# An antibody Fv against the strand face of YafY

A methionine is the landmark of this site on YafY, a DNA-binding transcriptional regulator from Paenibacillaceae. Its flexible, nonpolar side chain sits on a beta strand, where a leucine and a tyrosine of the starting antibody fragment meet it.

Target: MFKELKRYAGRQVHIIYWDRKGAMTQRRIRIQTVDDMLLRAYCCERKAPRVFAVNRVLAVFPANEEAVSSRK

Starting design: VH: QVQLQQSGAELAKPGASVNLSCKASGYTSTFYLAHWVKQRPGQGLEWIGYIYIDRGRISYNQQFKDKATLTADKSSSTAYMQLSRLTYEDSSVYYCARVEFNPRTGILAMHVWGTGTTVTVSS VL: DVLMTQIPLSLPVSLGDQASISCRSSQNLLASDGNTYLEWYLQKPGQSPKLLIYKVSNRASGVPDRFSGSGSGTDFTLKISRVEAEDLGVYYCFQSSHSQHTFGSGTKLEIK

Backbone model:
Amino acid sequence: MFKELKRYAGRQVHIIYWDRKGAMTQRRIRIQTVDDMLLRAYCCERKAPRVFAVNRVLAVFPANEEAVSSRK
Amino acid sequence: QVQLQQSGAELAKPGASVNLSCKASGYTSTFYLAHWVKQRPGQGLEWIGYIYIDRGRISYNQQFKDKATLTADKSSSTAYMQLSRLTYEDSSVYYCARVEFNPRTGILAMHVWGTGTTVTVSS
Amino acid sequence: DVLMTQIPLSLPVSLGDQASISCRSSQNLLASDGNTYLEWYLQKPGQSPKLLIYKVSNRASGVPDRFSGSGSGTDFTLKISRVEAEDLGVYYCFQSSHSQHTFGSGTKLEIK
Repeated sequence: MFKELKRYAGRQVHIIYWDRKGAMTQRRIRIQTVDDMLLRAYCCERKAPRVFAVNRVLAVFPANEEAVSSRK
Repeated sequence: QVQLQQSGAELAKPGASVNLSCKASGYTSTFYLAHWVKQRPGQGLEWIGYIYIDRGRISYNQQFKDKATLTADKSSSTAYMQLSRLTYEDSSVYYCARVEFNPRTGILAMHVWGTGTTVTVSS
Repeated sequence: DVLMTQIPLSLPVSLGDQASISCRSSQNLLASDGNTYLEWYLQKPGQSPKLLIYKVSNRASGVPDRFSGSGSGTDFTLKISRVEAEDLGVYYCFQSSHSQHTFGSGTKLEIK
């Protein structure tokens, strides 16, 4: 997961995040920095910085398809 | 179109175990989260648990923790459920359901369902 | 455990009627990300369940506009503005905001 997230540094992504209560959540974020423990990002929906645990990120997907659609 | 192929009907005796499978086919995303759902004849739906194939994350309904064992094979896109120590109350249809995550919509719901596997426990 | 209570258990209607189904949870369904993971499923006779609504009010692909979901916190409603024959079956609410995911008991929509 760390390697996957690091590839998207500076880009917008969707993440699937397993929270501390064990619930599965989803977010659209812009990745700022990534180390082996922490993902520091900007939450696009909340317009605020957020910190995520890398070991709780289940999946990451590029978020560039919505930008293509909005050109029309 | 994603399709879920569930294994065939099972006939088993009390005390035995059965293994159910659920294989995804067709156009699929890279995200593979499989839920299992029980339905006794004429009754409602009961959530058993889920497995996230890629990371091996599993969540169980506590009522099924000692009944069901979830596993998966990422290379074949197949989820498995073993039901152990079968009783007559385990006679049910068992559905698998997949979360089909589309980045544009962000759906985390059970969007794709199998047709179910009937398990009959009989002496 | 999060208990999901559906009212009514059986809802007899005439075709073209408006139908309203209630789902109440024993705990708040607001998740840590600010979303509410409350879903509605329809199971027609002899079929697998099908997703109708996700995150309270969003229609799944191919679901007609006559279906609408609303609510927050612990109280949720599914409305059908004009019931059609294809809408008959059992409706289930479902929550995944908590790690112990729970179906409601079901509401059977049937002809009077």

The structures and outcomes here express how a structure prediction sees the interface, and none is a laboratory measurement. Numbering runs sequentially along each chain, without an antibody scheme. Binder residues are marked VH or VL, and unmarked residues belong to the target.

The methionine is M24, and its partners are VH L33 and VH Y50. The heavy chain also covers I16, W18, L58, A59 and F61, a largely hydrophobic set of strand residues. The light chain meets a more polar stretch around D19, T25, Q26 and R27.

## The heavy-chain loops and the hydrophobic patch

Round 1 combines VH F31L, VH L33R and VH F101D, and the result is a large predicted loss. In the starting design, VH F31 rests against I16, A59 and F61, VH F101 covers H14, I16 and F61, and VH L33 touches M24. The variant has no reliable placement on the target, so there are no new contacts to read. Putting charges where nonpolar side chains meet the target is a plausible cause, since a buried charge gives up its water, but shrinking VH F31 may also contribute. The starting design stays.

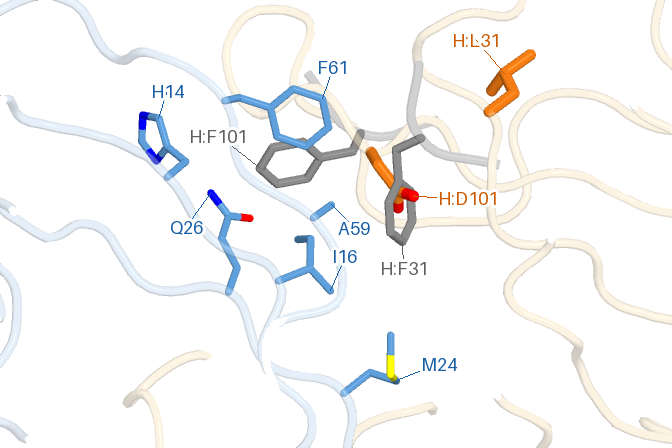
VH F31L and VH F101D near target H14, I16, M24 and F61, with old side chains in gray, new ones in orange and target residues in blue. Here and below, any dashes link polar atoms that lie close in one sampled model; only those that persist from model to model count as bonds in the text.

Round 2 makes the single edit VH I53P, which ranks higher. Neither isoleucine nor proline keeps a contact with the target at this CDR-H2 position, so the contacts do not explain the gain. Proline restricts the backbone, and it may help to hold the neighboring VH Y52, which in the starting design lies against L58 and hydrogen-bonds to its backbone. VH P53 becomes part of the best design so far.

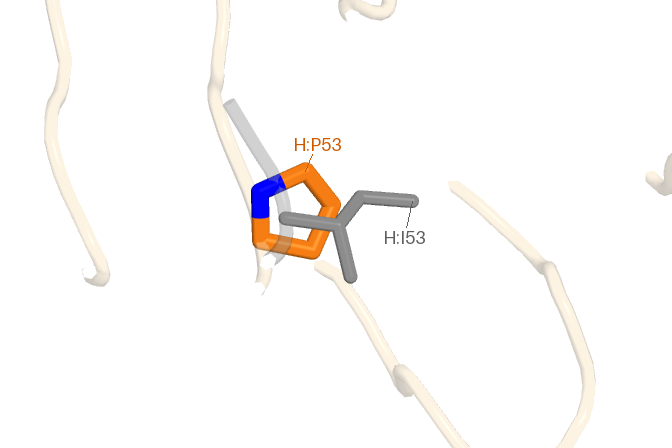
VH I53P, with no target residue near enough to be drawn.

In round 3, VH S29F and VH V99G together are predicted to be harmful. Neither original residue, in CDR-H1 and CDR-H3 respectively, has a lasting contact with YafY, yet the variant cannot be placed with confidence. The damage may be indirect: a new ring could crowd one loop, or a glycine could loosen the base of the other. Both edits are dropped.

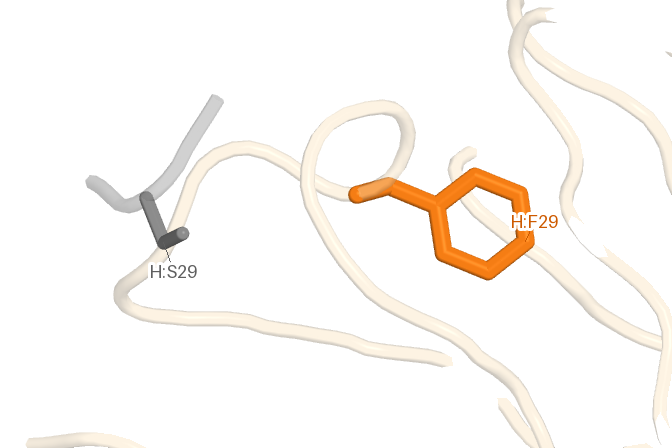
VH S29F, with the variant overlaid on the earlier design's pose and no target residue close enough to show.

Round 4 tries VH P103V and leaves the ranking essentially unchanged. In the best design so far, this CDR-H3 proline only grazes H14 and F61, while valine settles against F61. Another compact nonpolar side chain seems to serve about as well at this part of the patch. With no clear gain, the proline stays.

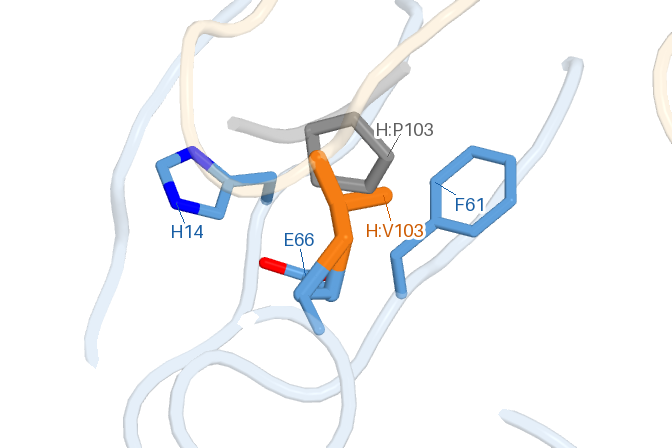
VH P103V beside target H14, F61 and E66.

Round 5 pairs VH P103D with VL Y37Q, and this variant ranks lower. Its position on the target is uncertain, so only the old contacts can guide us. VL Y37 leans on T25 and hydrogen-bonds to the backbone of Q26, an arrangement that a flexible glutamine may not reproduce. The aspartate, meanwhile, would bring a charge near the ring of F61, where valine is tolerated. Either edit could be responsible, and neither is kept.

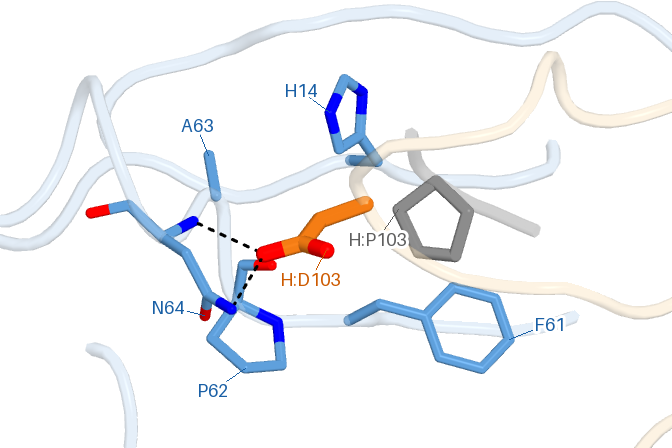
VH P103D with target H14 and the stretch from F61 to N64.

## CDR-L1 on the polar stretch and CDR-H2 beside W18

Round 6 introduces VL D33H and VL K55L, for a predicted loss. The histidine lies against T25 and R27 as the aspartate does, while the leucine gives up the lysine's glancing contact with Q26. Elsewhere, VL S32 loses its hydrogen bond and packing with D19, and a salt bridge between VH R55 and E4 disappears. The bulkier histidine may disturb the serine next to it, although the paired edits leave that unproven. The best design so far stands.

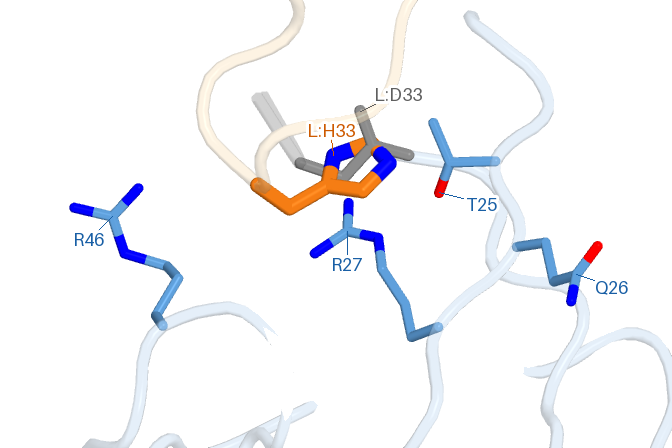
VL D33H among target T25, Q26, R27 and R46.

With VH R57Y and VL S32R, round 7 ranks lower. The tyrosine keeps the arginine's contact with W18, reaches L58 and hydrogen-bonds to the backbone of N55. Nearby, VH Y50 and VH R55 gain hydrogen bonds, though the salt bridge to E4 goes. On the light chain, VL R32 keeps a backbone hydrogen bond to R46 but forfeits the serine's bonds to D19 and R27, and it puts a positive charge close to K21. That exchange looks the likelier source of the loss. Both edits are set aside.

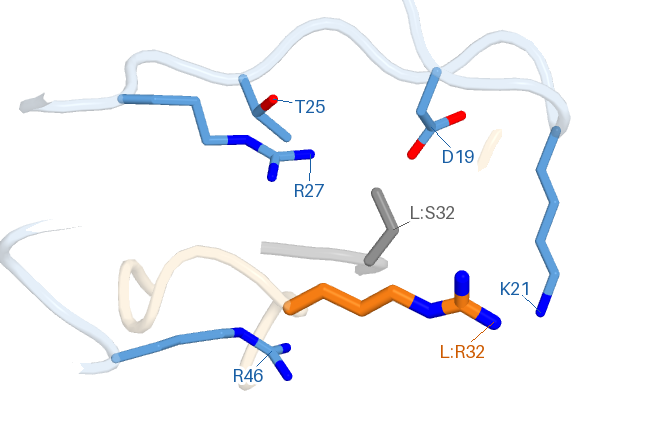
VL S32R with target D19, K21, T25, R27 and R46.

Round 8 brings VH R57I and VL D33S, and the pair is predicted to be helpful. The isoleucine spans W18 and L58, a natural setting for a branched nonpolar side chain, whereas the arginine meets only W18. The serine preserves the contacts with T25 and R27, so an acid appears unnecessary there despite the target's arginine. VH R55 trades its E4 salt bridge for hydrogen bonds to the backbone of N55 and V57, while VH F31 slips off F61 and VH L108 off I16. The gain cannot be assigned to either edit alone, and both join VH P53 in the best design so far.

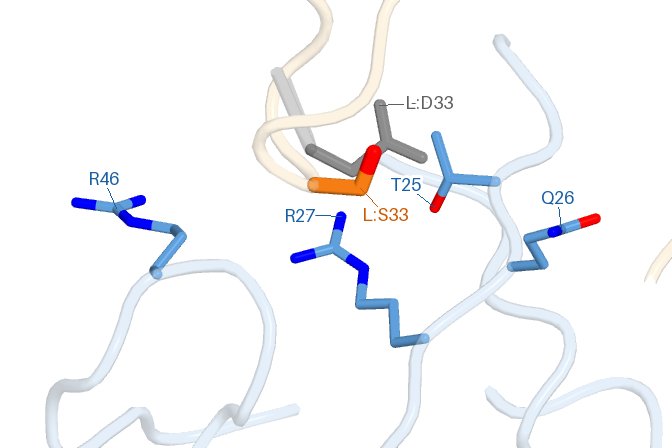
VL D33S next to target T25, Q26, R27 and R46.

## CDR-H3 and the light-chain loops along the strands

Round 9 tests VH G106D with VL S96D, a combination predicted to be harmless but no improvement. Where the glycine only brushes Q26, VH D106 hydrogen-bonds to it through both backbone and side chain, and VL Y37 gains a bond to Q26 too. VL D96 loses the serine's faint touch on A23. New hydrogen bonds often do little more than replace bonds to water, which may be the case here. The edits are not carried forward.

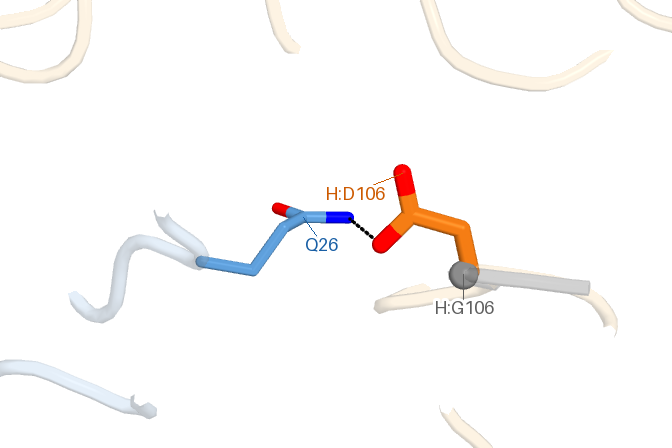
VH G106D beside target Q26.

Round 10 combines VH P103E and VL S32R and gives a predicted loss. The glutamate makes a backbone hydrogen bond to H14, but the proline's packing against H14 and F61 is gone. VL R32 again lacks the serine's bonds to D19 and R27, showing only a backbone bond to R46. Elsewhere, VH F31 regains F61 and VH F101 loses Q26. An acid at VH 103 and an arginine at VL 32 have each now appeared in two lower-ranked variants, which casts suspicion on both without isolating either. The round 8 design remains in place.

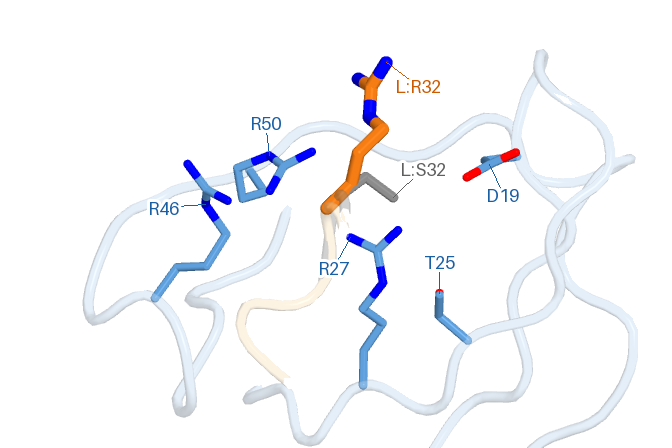
VL S32R with target D19, T25, R27, R46 and R50.

In round 11, VH L108G, VL S57Q and VL S99W together rank lower. Glycine removes the side chain that rests on T25 and leaves VH 108 without a lasting contact. The tryptophan still meets G22 but loses the serine's hydrogen bond to the backbone of K21, and VL 57 has no regular target partner in either form. The missing leucine is a reasonable suspect, though a large ring in CDR-L3 could also be awkward. None of the three is retained.

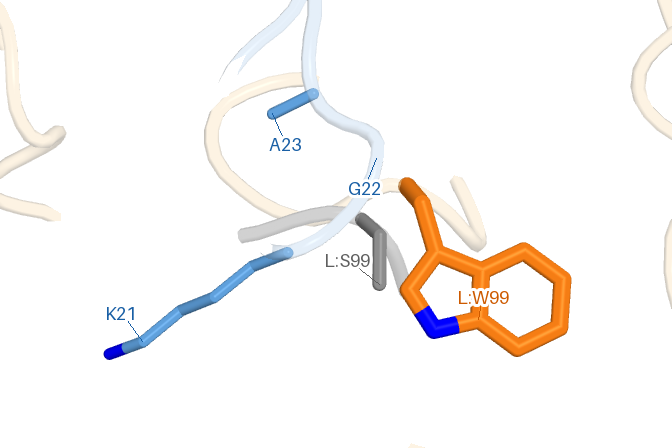
VL S99W beside target K21, G22 and A23.

Round 12 makes VL G34I and VL S99P, and the variant ranks about level with the best design so far. The isoleucine lies against the loop residues E45 and R46, where glycine only skims R46. Proline keeps the contact with G22 and gives up the bond to the K21 backbone. Either these effects offset each other or neither matters much. The design stays as it is.

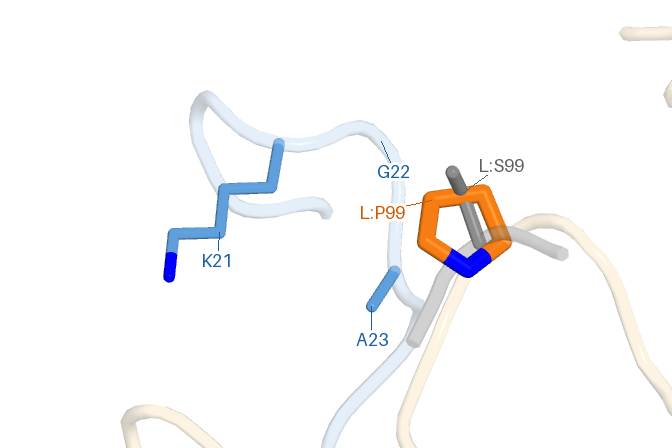
VL S99P near target K21, G22 and A23.

## Around T25 and Q26

Round 13 introduces two phenylalanines, VH L108F and VL N35F, for a predicted gain. Whereas the leucine meets only T25, VH F108 extends across I16, M24, T25 and Q26. VL F35 exchanges the asparagine's hydrogen bond to the Q26 backbone for packing against Q26 and E45. In addition, VH I57 reaches M24, and VH F101 picks up H14 as VH P103 lets go of it. Broad rings plausibly suit this surface because they can cover both hydrophobic side chains and the carbon portions of polar ones. The edits share the credit, and both are carried forward.

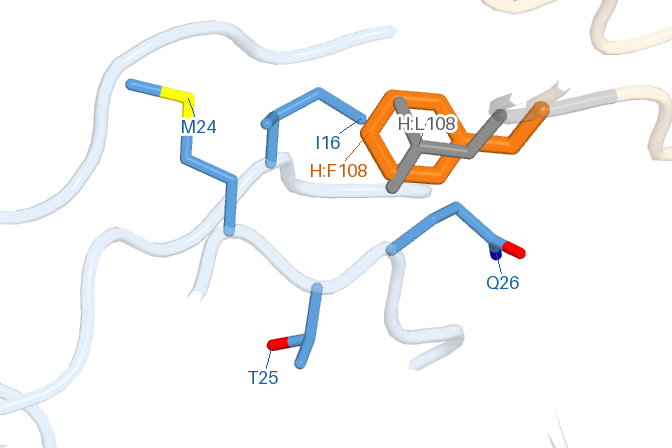
VH L108F with target I16, M24, T25 and Q26.

Round 14 couples the reversal VH F108L with VL S33N, and it is predicted to be harmful. The leucine holds on to I16, T25 and Q26 but does not reach M24. The asparagine keeps T25 and R27 and adds a hydrogen bond to the Q26 backbone. Around them, VH F101 loses H14, and VL F35 and VL K55 both lose their contacts with Q26. This fits a preference for the larger ring at VH 108, though the asparagine could also be unsettling its neighbors. VH F108 and VL S33 stay.

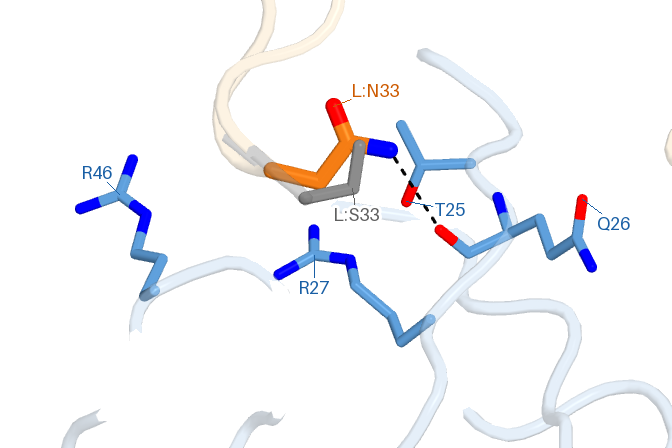
VL S33N among target T25, Q26, R27 and R46.

## CDR-L3 near G22 and the edge of CDR-H2

Round 15 combines VH D54K, VL S99A and VL H101N, and the variant ranks higher. The alanine sits against G22, where the serine in the best design so far makes only fleeting contact with K21, G22 and A23. Neither VH 54 nor VL 101 engages the target consistently, before or after. VL S32 gains a backbone hydrogen bond to R27, and VH Y52 loses contact with M24. These modest shifts do not clearly explain the gain, which might also involve loop shape or overall charge. All three edits are kept.

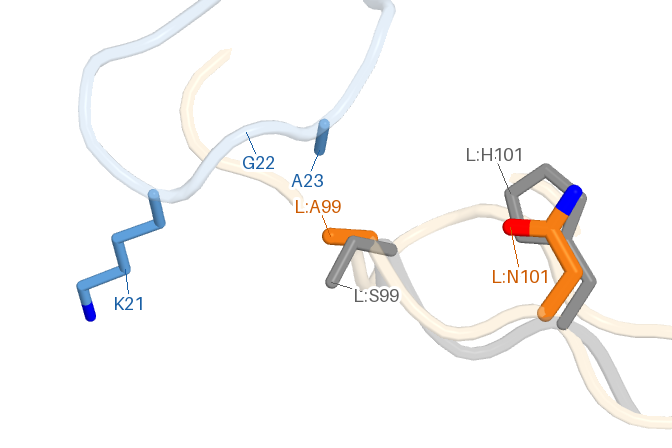
VL S99A and VL H101N with target K21, G22 and A23.

## The whole interface

The round 15 design is the best overall, and it ranks far higher than the start. It carries I53P, D54K, R57I and L108F in VH, and D33S, N35F, S99A and H101N in VL.

Final design: VH: QVQLQQSGAELAKPGASVNLSCKASGYTSTFYLAHWVKQRPGQGLEWIGYIYPKRGIISYNQQFKDKATLTADKSSSTAYMQLSRLTYEDSSVYYCARVEFNPRTGIFAMHVWGTGTTVTVSS VL: DVLMTQIPLSLPVSLGDQASISCRSSQNLLASSGFTYLEWYLQKPGQSPKLLIYKVSNRASGVPDRFSGSGSGTDFTLKISRVEAEDLGVYYCFQSSHAQNTFGSGTKLEIK

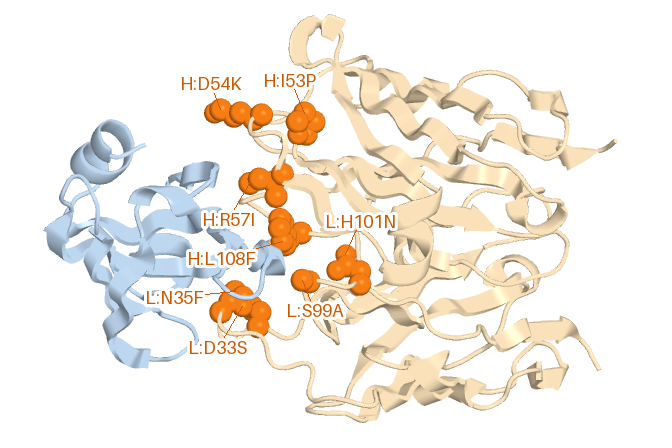
The final complex, with the target in pale blue, the binder in pale orange and the side chains that differ from the start as orange spheres.

The final interface is predicted with confidence, and the predictions favor a heavy chain that covers the strands with aromatic and aliphatic side chains. VH F31 and VH F101 between them cover H14, I16, A59 and F61, while VH L33, VH Y50, VH I57 and VH F108 gather around M24. VH I57 also spans W18 and L58, and VH Y52 and VH R55 hydrogen-bond to the target backbone at L58 and N55. Proline or valine suits VH 103. Proline at VH 53 is the only gain traced to a single edit, although it has no lasting target contact.

On the light chain, the favored pattern is small side chains alongside rings. Serine at VL 32 bonds to D19 and R27, serine at VL 33 fits against T25 and R27, and alanine at VL 99 meets G22. VL F35 and VL Y37 lie along Q26 and T25 respectively, with VL K55 bonding to Q26.

The predictions argue against charges at VH 33, VH 101 and VH 103, a smaller side chain at VH 108, arginine at VL 32, and histidine or asparagine at VL 33, though each of these warnings comes from combined edits. Extra hydrogen bonds do not reliably raise the ranking. What the predictions favor is broad nonpolar coverage of the strands, with the bonds from VL S32 to D19 and R27 left intact.